# Minibinder design against a bacterial ASCH domain

A site that mixes aromatic rings, charged side chains and exposed backbone poses a chemical problem: a binder must cover the nonpolar patches while giving partners to the polar groups it buries. Here that site belongs to a bacterial ASCH domain-containing protein, and the binder has 80 residues. All structures are models, and every statement about binding is a prediction from the modeled interface, not a measurement.

Target sequence: MKKYPAISIVSPNGENIARGIKTIEVRSWKPTIDLNTDLVIVENEIFLRGLGQTDPNARAVAIVKIRNIREFTEDDIQAACASYWQEGYYSWELYDIRPLSTKPKVMAKRGIYEVSI

Starting binder: QSPVDAVTDAILEVFEADDVPQFSPEQLERIQNQAVDEVPSASPALKAKAKSNFPKIAAKHRKSKSREEFKAFLKKLLSQ

Here is the predicted structure of the unmutated complex.
Amino acid sequence: MKKYPAISIVSPNGENIARGIKTIEVRSWKPTIDLNTDLVIVENEIFLRGLGQTDPNARAVAIVKIRNIREFTEDDIQAACASYWQEGYYSWELYDIRPLSTKPKVMAKRGIYEVSI
Amino acid sequence: QSPVDAVTDAILEVFEADDVPQFSPEQLERIQNQAVDEVPSASPALKAKAKSNFPKIAAKHRKSKSREEFKAFLKKLLSQ
Repeated sequence: MKKYPAISIVSPNGENIARGIKTIEVRSWKPTIDLNTDLVIVENEIFLRGLGQTDPNARAVAIVKIRNIREFTEDDIQAACASYWQEGYYSWELYDIRPLSTKPKVMAKRGIYEVSI
Repeated sequence: QSPVDAVTDAILEVFEADDVPQFSPEQLERIQNQAVDEVPSASPALKAKAKSNFPKIAAKHRKSKSREEFKAFLKKLLSQ
């Protein structure tokens, strides 16, 4: 078992990352982890709205790295699998995408947290 | 907190999500409606009003120039 930073993504965009369709993650904040380090993508069904809300039935679907963080632009919509562009968001460019076929069960949380897989 | 204020806050939290541009319109509707359903002080009529007005709420969000403009719209809509 190894410890990784993790981020939660509402279905189906975690699987879209694992399949290589989604190569940009869009957030209103910049990640606190270093670029070019392993990040686990956790997919959950339930949008985690409240502070401290968790989902114990989520699955780790991929390990990725972040190459670059820049402003989200309209040109990013397709690669992000986004529905629209909005000012105030950042594009996290993903690379070294490694699907996890076993999809281990994890507890999904808000923000960047730690998982052991 | 009034039921209208509680539903307004629940909707604001959905539309202020850090990843909201990545929701499909169908996901955004389901997520908003779930958030509305989770407001314990809201009557069934208030919940139904929020849900049936999702298209108007979503359109207003895209057109609003500030959080306060959108919040005022929600309060007015839900109070009618």

The binder meets the target mainly through its first two helices and the loop between them. Each mutant is made from, and compared with, the best design so far, called the parent sequence.

Mutant 1. Introduced into this binder, Q34E with K51I is a predicted improvement for binding. In helix 2, Gln34 only grazes target Ile46, whereas Glu34 forms a salt bridge with target Arg49, which binder Glu13 releases. Position 51, in helix 3, has no lasting contact as either residue. The new charge pair is a plausible cause, though this mutant cannot separate the edits. Both are carried forward.

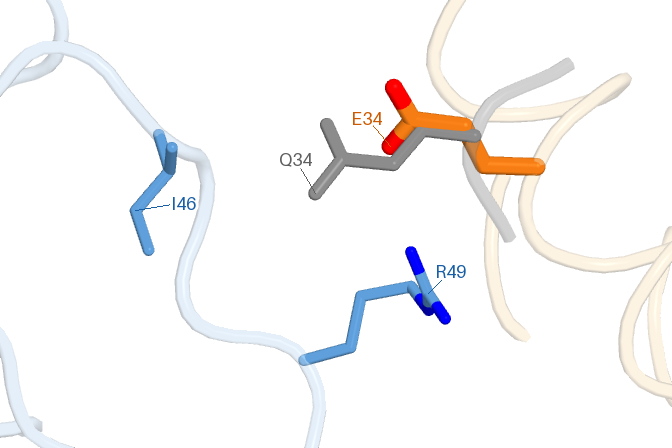
Q34E beside target Ile46 and Arg49, with the old side chain gray, the new one orange and target residues blue. These views use one predicted model apiece and draw its polar contacts as dashes; a bond that most other predictions lack is treated as absent in the text.

Mutant 2. A17H with Q22V has a predicted consequence for complex formation: a large loss. Both lie in the binder loop. His17 still rests on target Phe47, but trades the backbone hydrogen bond to target Tyr89 for a bond to the backbone of target Leu48. Val22 keeps the packing on target Val26 and Ala82 but loses Gln22's hydrogen bonds to target Asn13, Lys22, Glu25 and Val26. Leaving those polar groups unpartnered is probably costly.

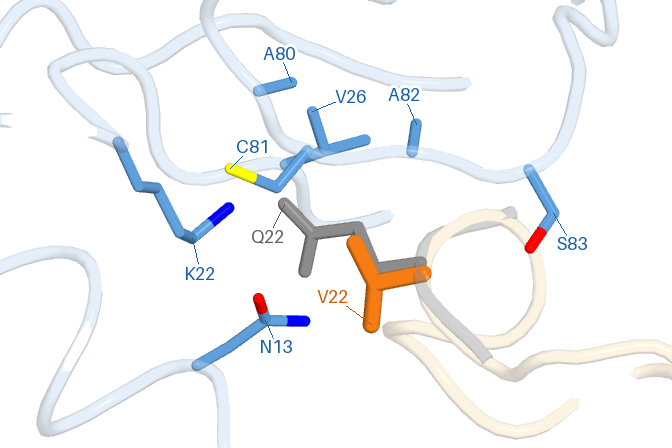
Q22V among target Asn13, Lys22, Val26, Ala82 and Ser83.

Mutant 3. For the binder carrying E13D, association is predicted to be disfavored relative to the parent sequence. The edit shortens an acidic side chain in helix 1. Neither form touches the target steadily in this background, so the contacts do not explain the result.

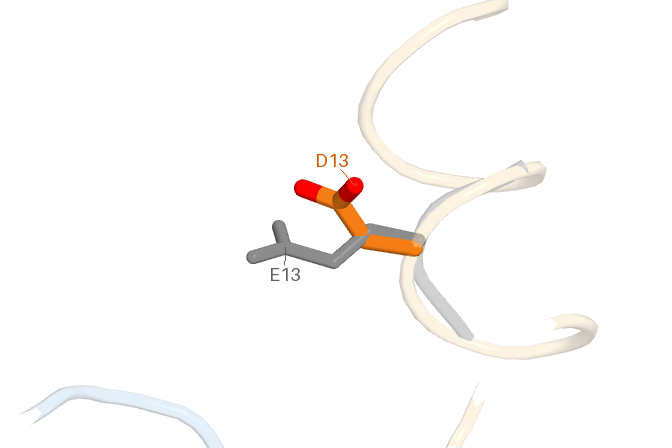
E13D, with no target residue close enough to be drawn.

Mutant 4. Together, V14N and Q27S are a large predicted setback for binding, and the complex cannot be modeled with confidence. In the parent sequence, Val14 in helix 1 brushes target Arg49, and Gln27 in helix 2 hydrogen bonds to the backbone of target Ser11. Serine may be too short for that bond, but either edit could be responsible.

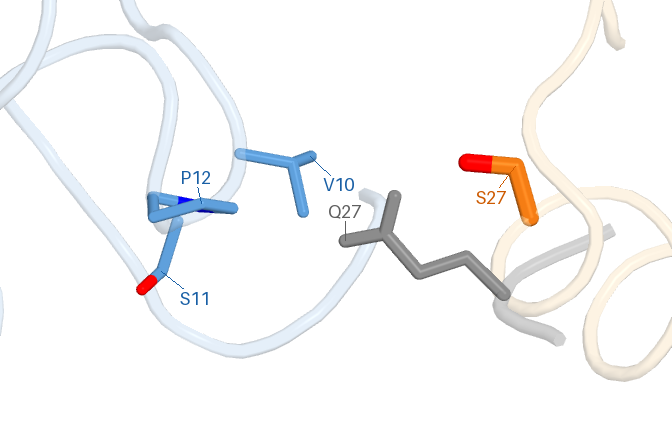
Q27S laid onto the parent's pose, near target Val10, Ser11 and Pro12.

Mutant 5. For E16N with E34W, the predicted consequence for complex formation is a loss. Asn16, in helix 1, gives up a faint contact with target Tyr89. Trp34 packs against target Arg49 but cannot pair with its charge, and binder Glu13 resumes that role. The exchange apparently fails to compensate, although E16N may contribute.

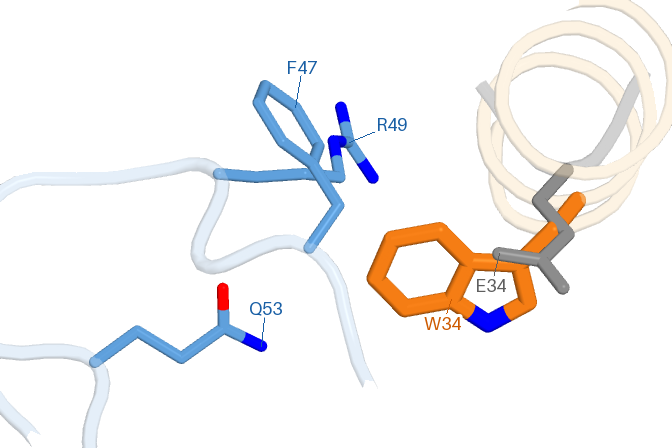
E34W beside target Phe47, Arg49 and Gln53.

Mutant 6. With E34Q, association is predicted to be disfavored relative to the parent sequence. The neutral amide loses the salt bridge to target Arg49, which again turns to binder Glu13, and binder Asp18 loses a hydrogen bond to target Ser28. Because Ile51 remains, this reversal isolates a benefit of Glu34 in this background.

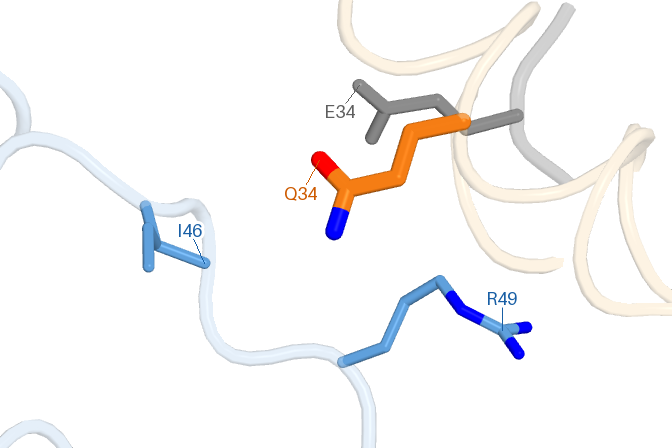
E34Q beside target Ile46 and Arg49.

Mutant 7. Introduced into the loop, D18S with F23V is a large predicted setback for binding. Ser18 preserves the backbone pairing with target Ser28 and the hydrogen bond to target Trp29, but drops the charge and the additional bond to Ser28. Val23 keeps its backbone bond to target Ser83 but no longer reaches target Phe47. Binder Ala17 also loses its bond to target Tyr89. Lost aromatic packing and weaker polar anchoring may both matter.

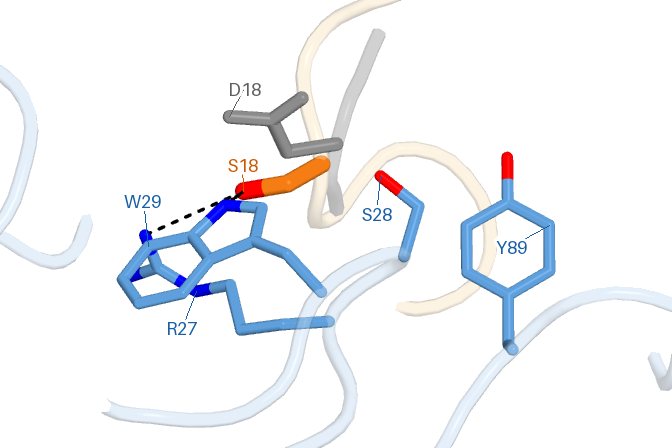
D18S among target Arg27, Ser28, Trp29 and Tyr89.

Mutant 8. F15E with H61L brings a large predicted loss in complex formation. Phe15 in helix 1 and His61 in helix 3 only skim the target around Tyr84, Gln86 and Tyr89. Glu15 has no steady contact, Leu61 still skims Tyr84, and binder Pro21 slips off target Phe72. These modest changes hardly explain the outcome; Phe15 may help support the binder's own fold.

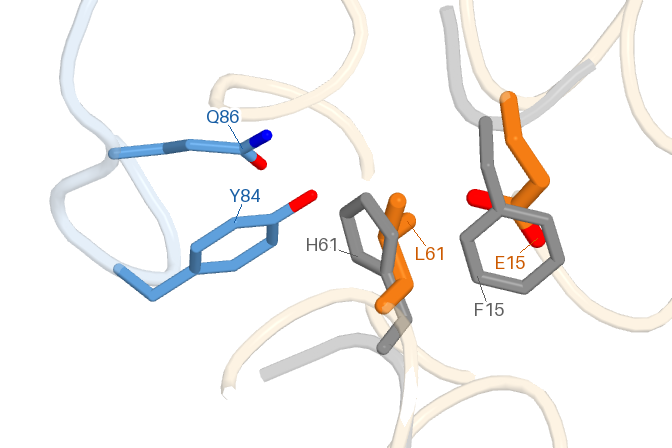
H61L and F15E, with target Tyr84 and Gln86.

Mutant 9. For the binder carrying P25N and I31V, both in helix 2, predicted association is strongly disfavored relative to the parent sequence. Asn25 loses a glancing contact with target Ser83. Val31 stays on target Phe47 and adds target Arg49, while binder Asp18 loses a bond to target Ser28. The contacts offer little explanation, though proline may stiffen the start of the helix and valine offers less nonpolar surface.

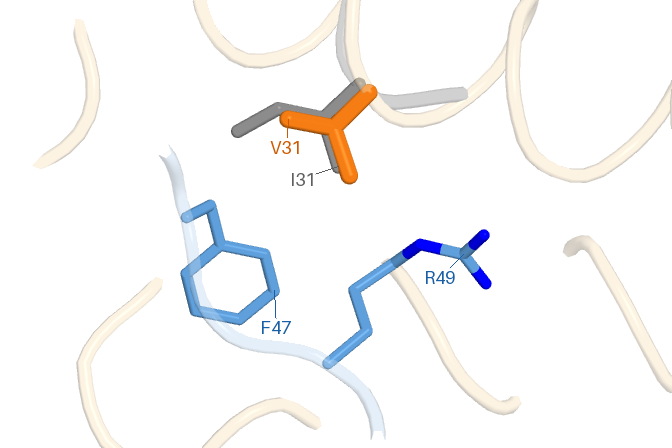
I31V beside target Phe47 and Arg49.

Mutant 10. In this binder, P21S with H61D is a large predicted setback for binding, leaving no reliable model of the complex. In the parent loop, Pro21 nestles among target Phe72, Tyr84 and Tyr89 and pairs its backbone with target Ser83, while binder His61 is peripheral. A small, flexible, polar serine probably suits that aromatic pocket poorly, but H61D may share the blame.

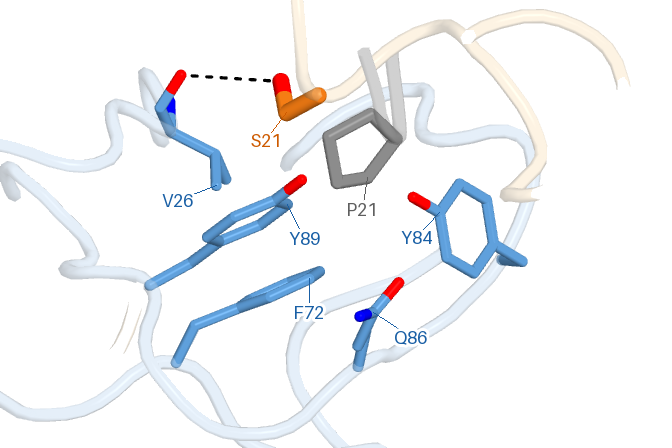
P21S among target Val26, Phe72, Tyr84, Gln86 and Tyr89.

Mutant 11. The predicted consequence of E34Y with A35E for complex formation is a large loss. Tyr34 abandons target Arg49. Next along helix 2, Glu35 keeps alanine's packing on that arginine, adds a salt bridge to it and touches target Phe47. Binder Glu13 also pairs with Arg49, while binder Glu38 lets go. Supplying acids to this arginine is evidently not enough, and a charge against Phe47 may be unfavorable.

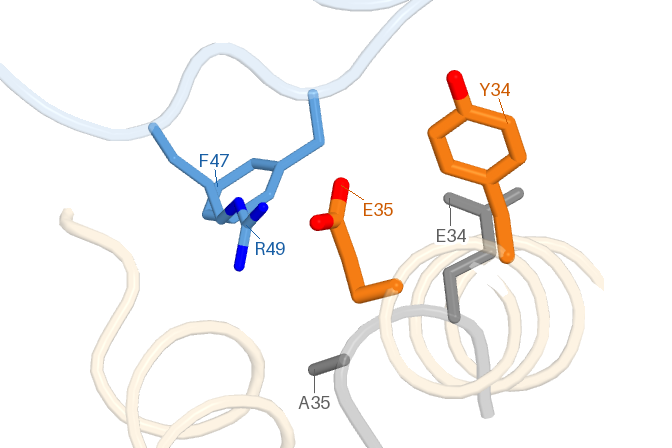
A35E and E34Y, with target Phe47 and Arg49.

Mutant 12. With D18L and Q27V, predicted association is strongly disfavored relative to the parent sequence, and the binder's placement is uncertain. These nonpolar side chains cannot make the side-chain hydrogen bonds available to Asp18, near target Ser28 and Trp29, or to Gln27, at the backbone of target Ser11. The cost of each edit is unresolved.

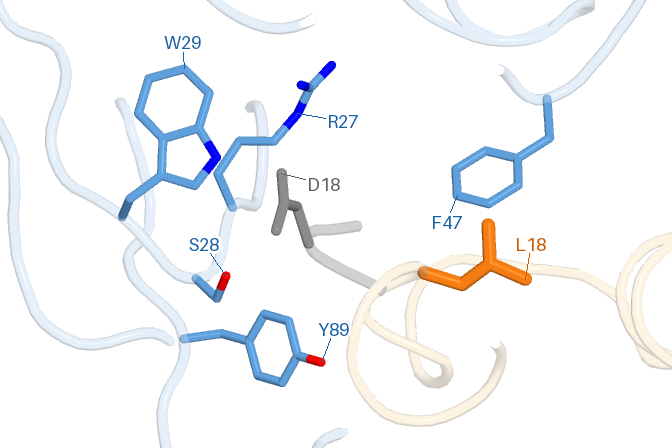
D18L laid onto the parent's pose, near target Arg27, Ser28, Trp29, Phe47 and Tyr89.

Mutant 13. Introduced into helix 2, I31F is a predicted improvement for binding. Phe31 retains isoleucine's contact with target Phe47 and extends to target Val10, so the larger ring probably covers this nonpolar patch more fully. Binder Glu13 also regains its salt bridge with target Arg49. The edit joins the parent sequence.

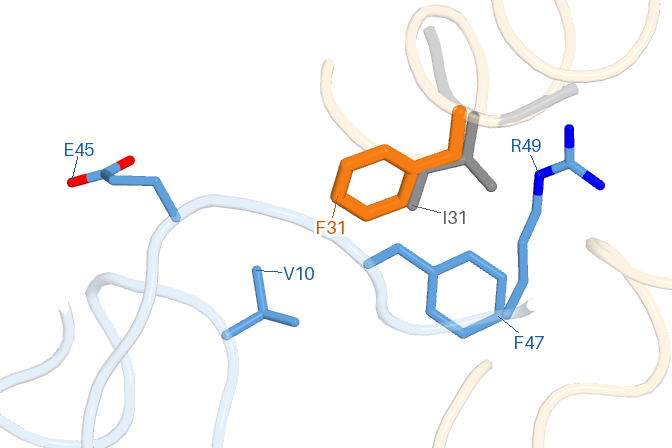
I31F among target Val10, Glu45, Phe47 and Arg49.

Mutant 14. A17L alone has a large predicted loss as its consequence for complex formation. Leu17 still touches target Phe47, but the backbone bond to target Tyr89 disappears. Binder Phe23 also leaves target Phe47, and binder Phe31 leaves target Val10. The extra bulk seems to displace the loop and its neighbors, consistent with the same bond being lost with His17.

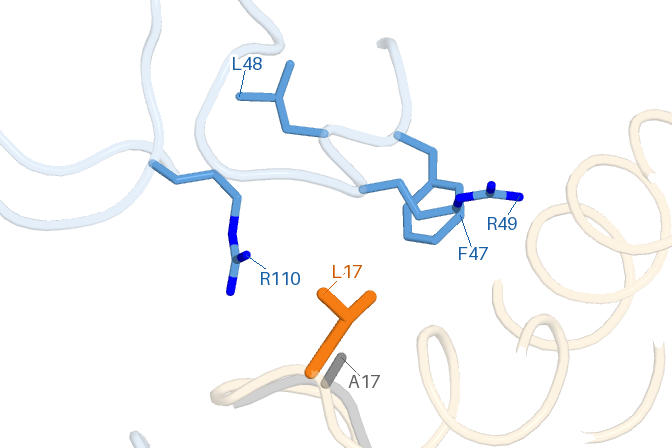
A17L near target Phe47, Leu48, Arg49 and Arg110.

Mutant 15. For the binder carrying A17G and R30I, predicted association is strongly disfavored relative to the parent sequence. Gly17 keeps the bond to target Tyr89 but has no methyl group to lay on target Phe47. Ile30, in helix 2, loses arginine's faint contact with target Glu45. Binder Pro21 leaves target Phe72, although binder Phe23 gains target Val10. Glycine may be too small and flexible here, but its effect is not isolated.

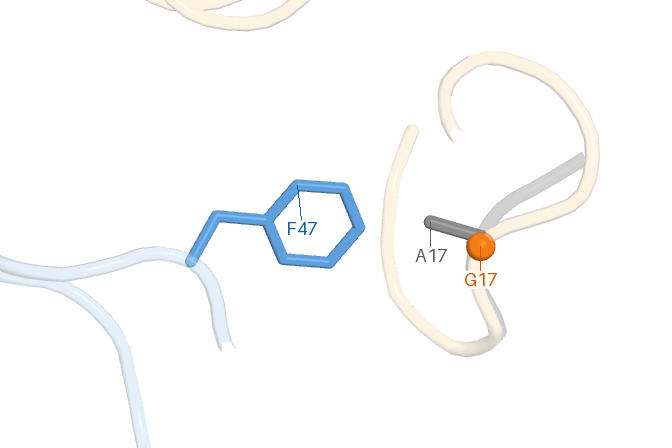
A17G beside target Phe47.

Mutant 16. Introduced together, E13D and E34Q are a predicted improvement for binding. Asp13 keeps the salt bridge to target Arg49 and also packs against it, while binder Ala35 and Glu38 disengage from that arginine. Glu34 has no steady contact in this parent, whereas Gln34 can donate a hydrogen bond to the backbone of target Phe47. Binder Phe31 adds target Ile46, and binder Phe23 adds target Val10. Each edit was unfavorable alone before I31F, so the gain presumably depends on their pairing, on Phe31, or on both. Both are carried forward.

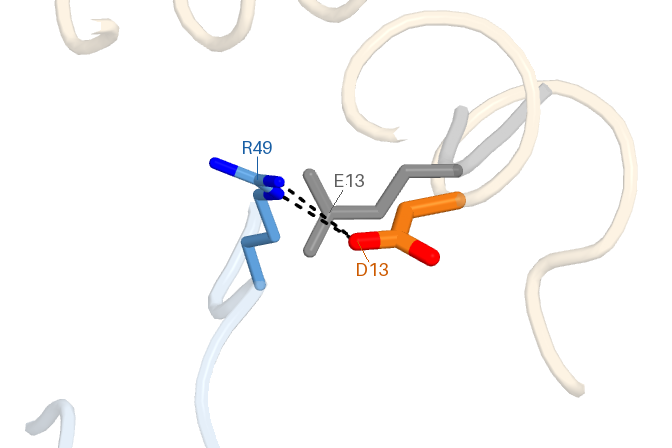
E13D beside target Arg49.

Mutant 17. P21L with Q27H gives a predicted loss in complex formation. Leu21 keeps proline's contacts and adds target Gln86. His27 keeps the bond to the backbone of target Ser11 and adds packing on target Val10. Binder Arg30 and His61 gain polar contacts too, but binder Ala17 and Gln34 lose their bonds to target Tyr89 and Phe47, respectively. The additions apparently do not make up for the disturbed fit.

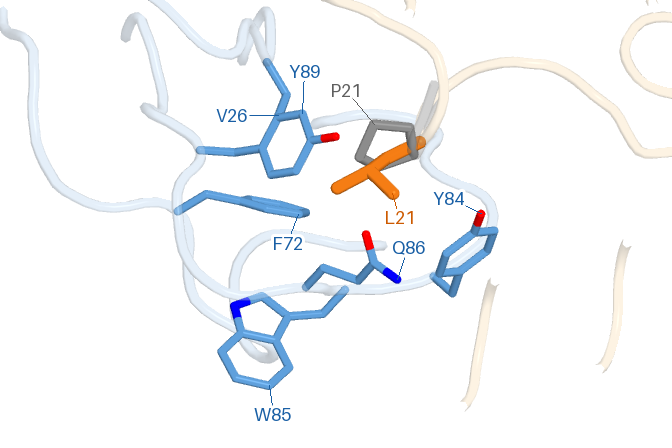
P21L among target Val26, Phe72, Tyr84, Trp85, Gln86 and Tyr89.

Mutant 18. With Q22N, association is predicted to be disfavored relative to the parent sequence. Asn22 still hydrogen bonds to target Asn13, Lys22 and Glu25, but loses the bond to the backbone of target Val26 and the packing on target Val26 and Ala82. The loop adjusts, with binder Val20 replacing Pro21 on target Tyr84. Taken with Q22V, this suggests that the position needs both an amide and glutamine's length.

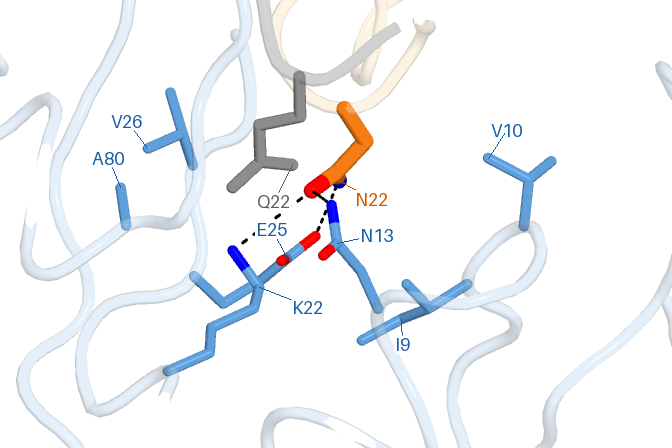
Q22N among target Val10, Asn13, Lys22, Glu25 and Val26.

The best design overall is mutant 16, with a confidently modeled interface and predicted binding far better than the start. It carries E13D, I31F and K51I, with position 34 back to its original glutamine.

Final binder: QSPVDAVTDAILDVFEADDVPQFSPEQLERFQNQAVDEVPSASPALKAKAISNFPKIAAKHRKSKSREEFKAFLKKLLSQ

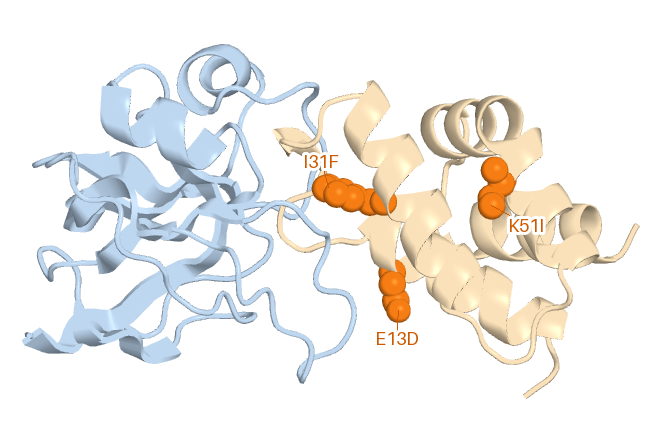
The final complex, with the target pale blue, the binder pale orange and side chains that differ from the start as orange spheres.

For this target, the predictions favor a closely fitted binder loop. Single edits support small Ala17 against target Phe47 and the long amide of Gln22 reaching target Lys22, Glu25 and Val26. Paired edits suggest keeping Asp18 at target Ser28 and Trp29, Pro21 in the target's aromatic pocket, Phe23 on target Val10 and Phe47, and Gln27 at the backbone of target Ser11.

In the helices, the predictions favor aromatic Phe31 over the target's Val10, Ile46 and Phe47 patch, and a well-placed acid for target Arg49. With Phe31 present, the preferred arrangement is binder Asp13 on the arginine and binder Gln34 at the backbone of target Phe47. The models argue against added bulk at binder position 17, a shorter side chain at 22, stripping the polar anchors, and assuming that extra contacts or charges will help.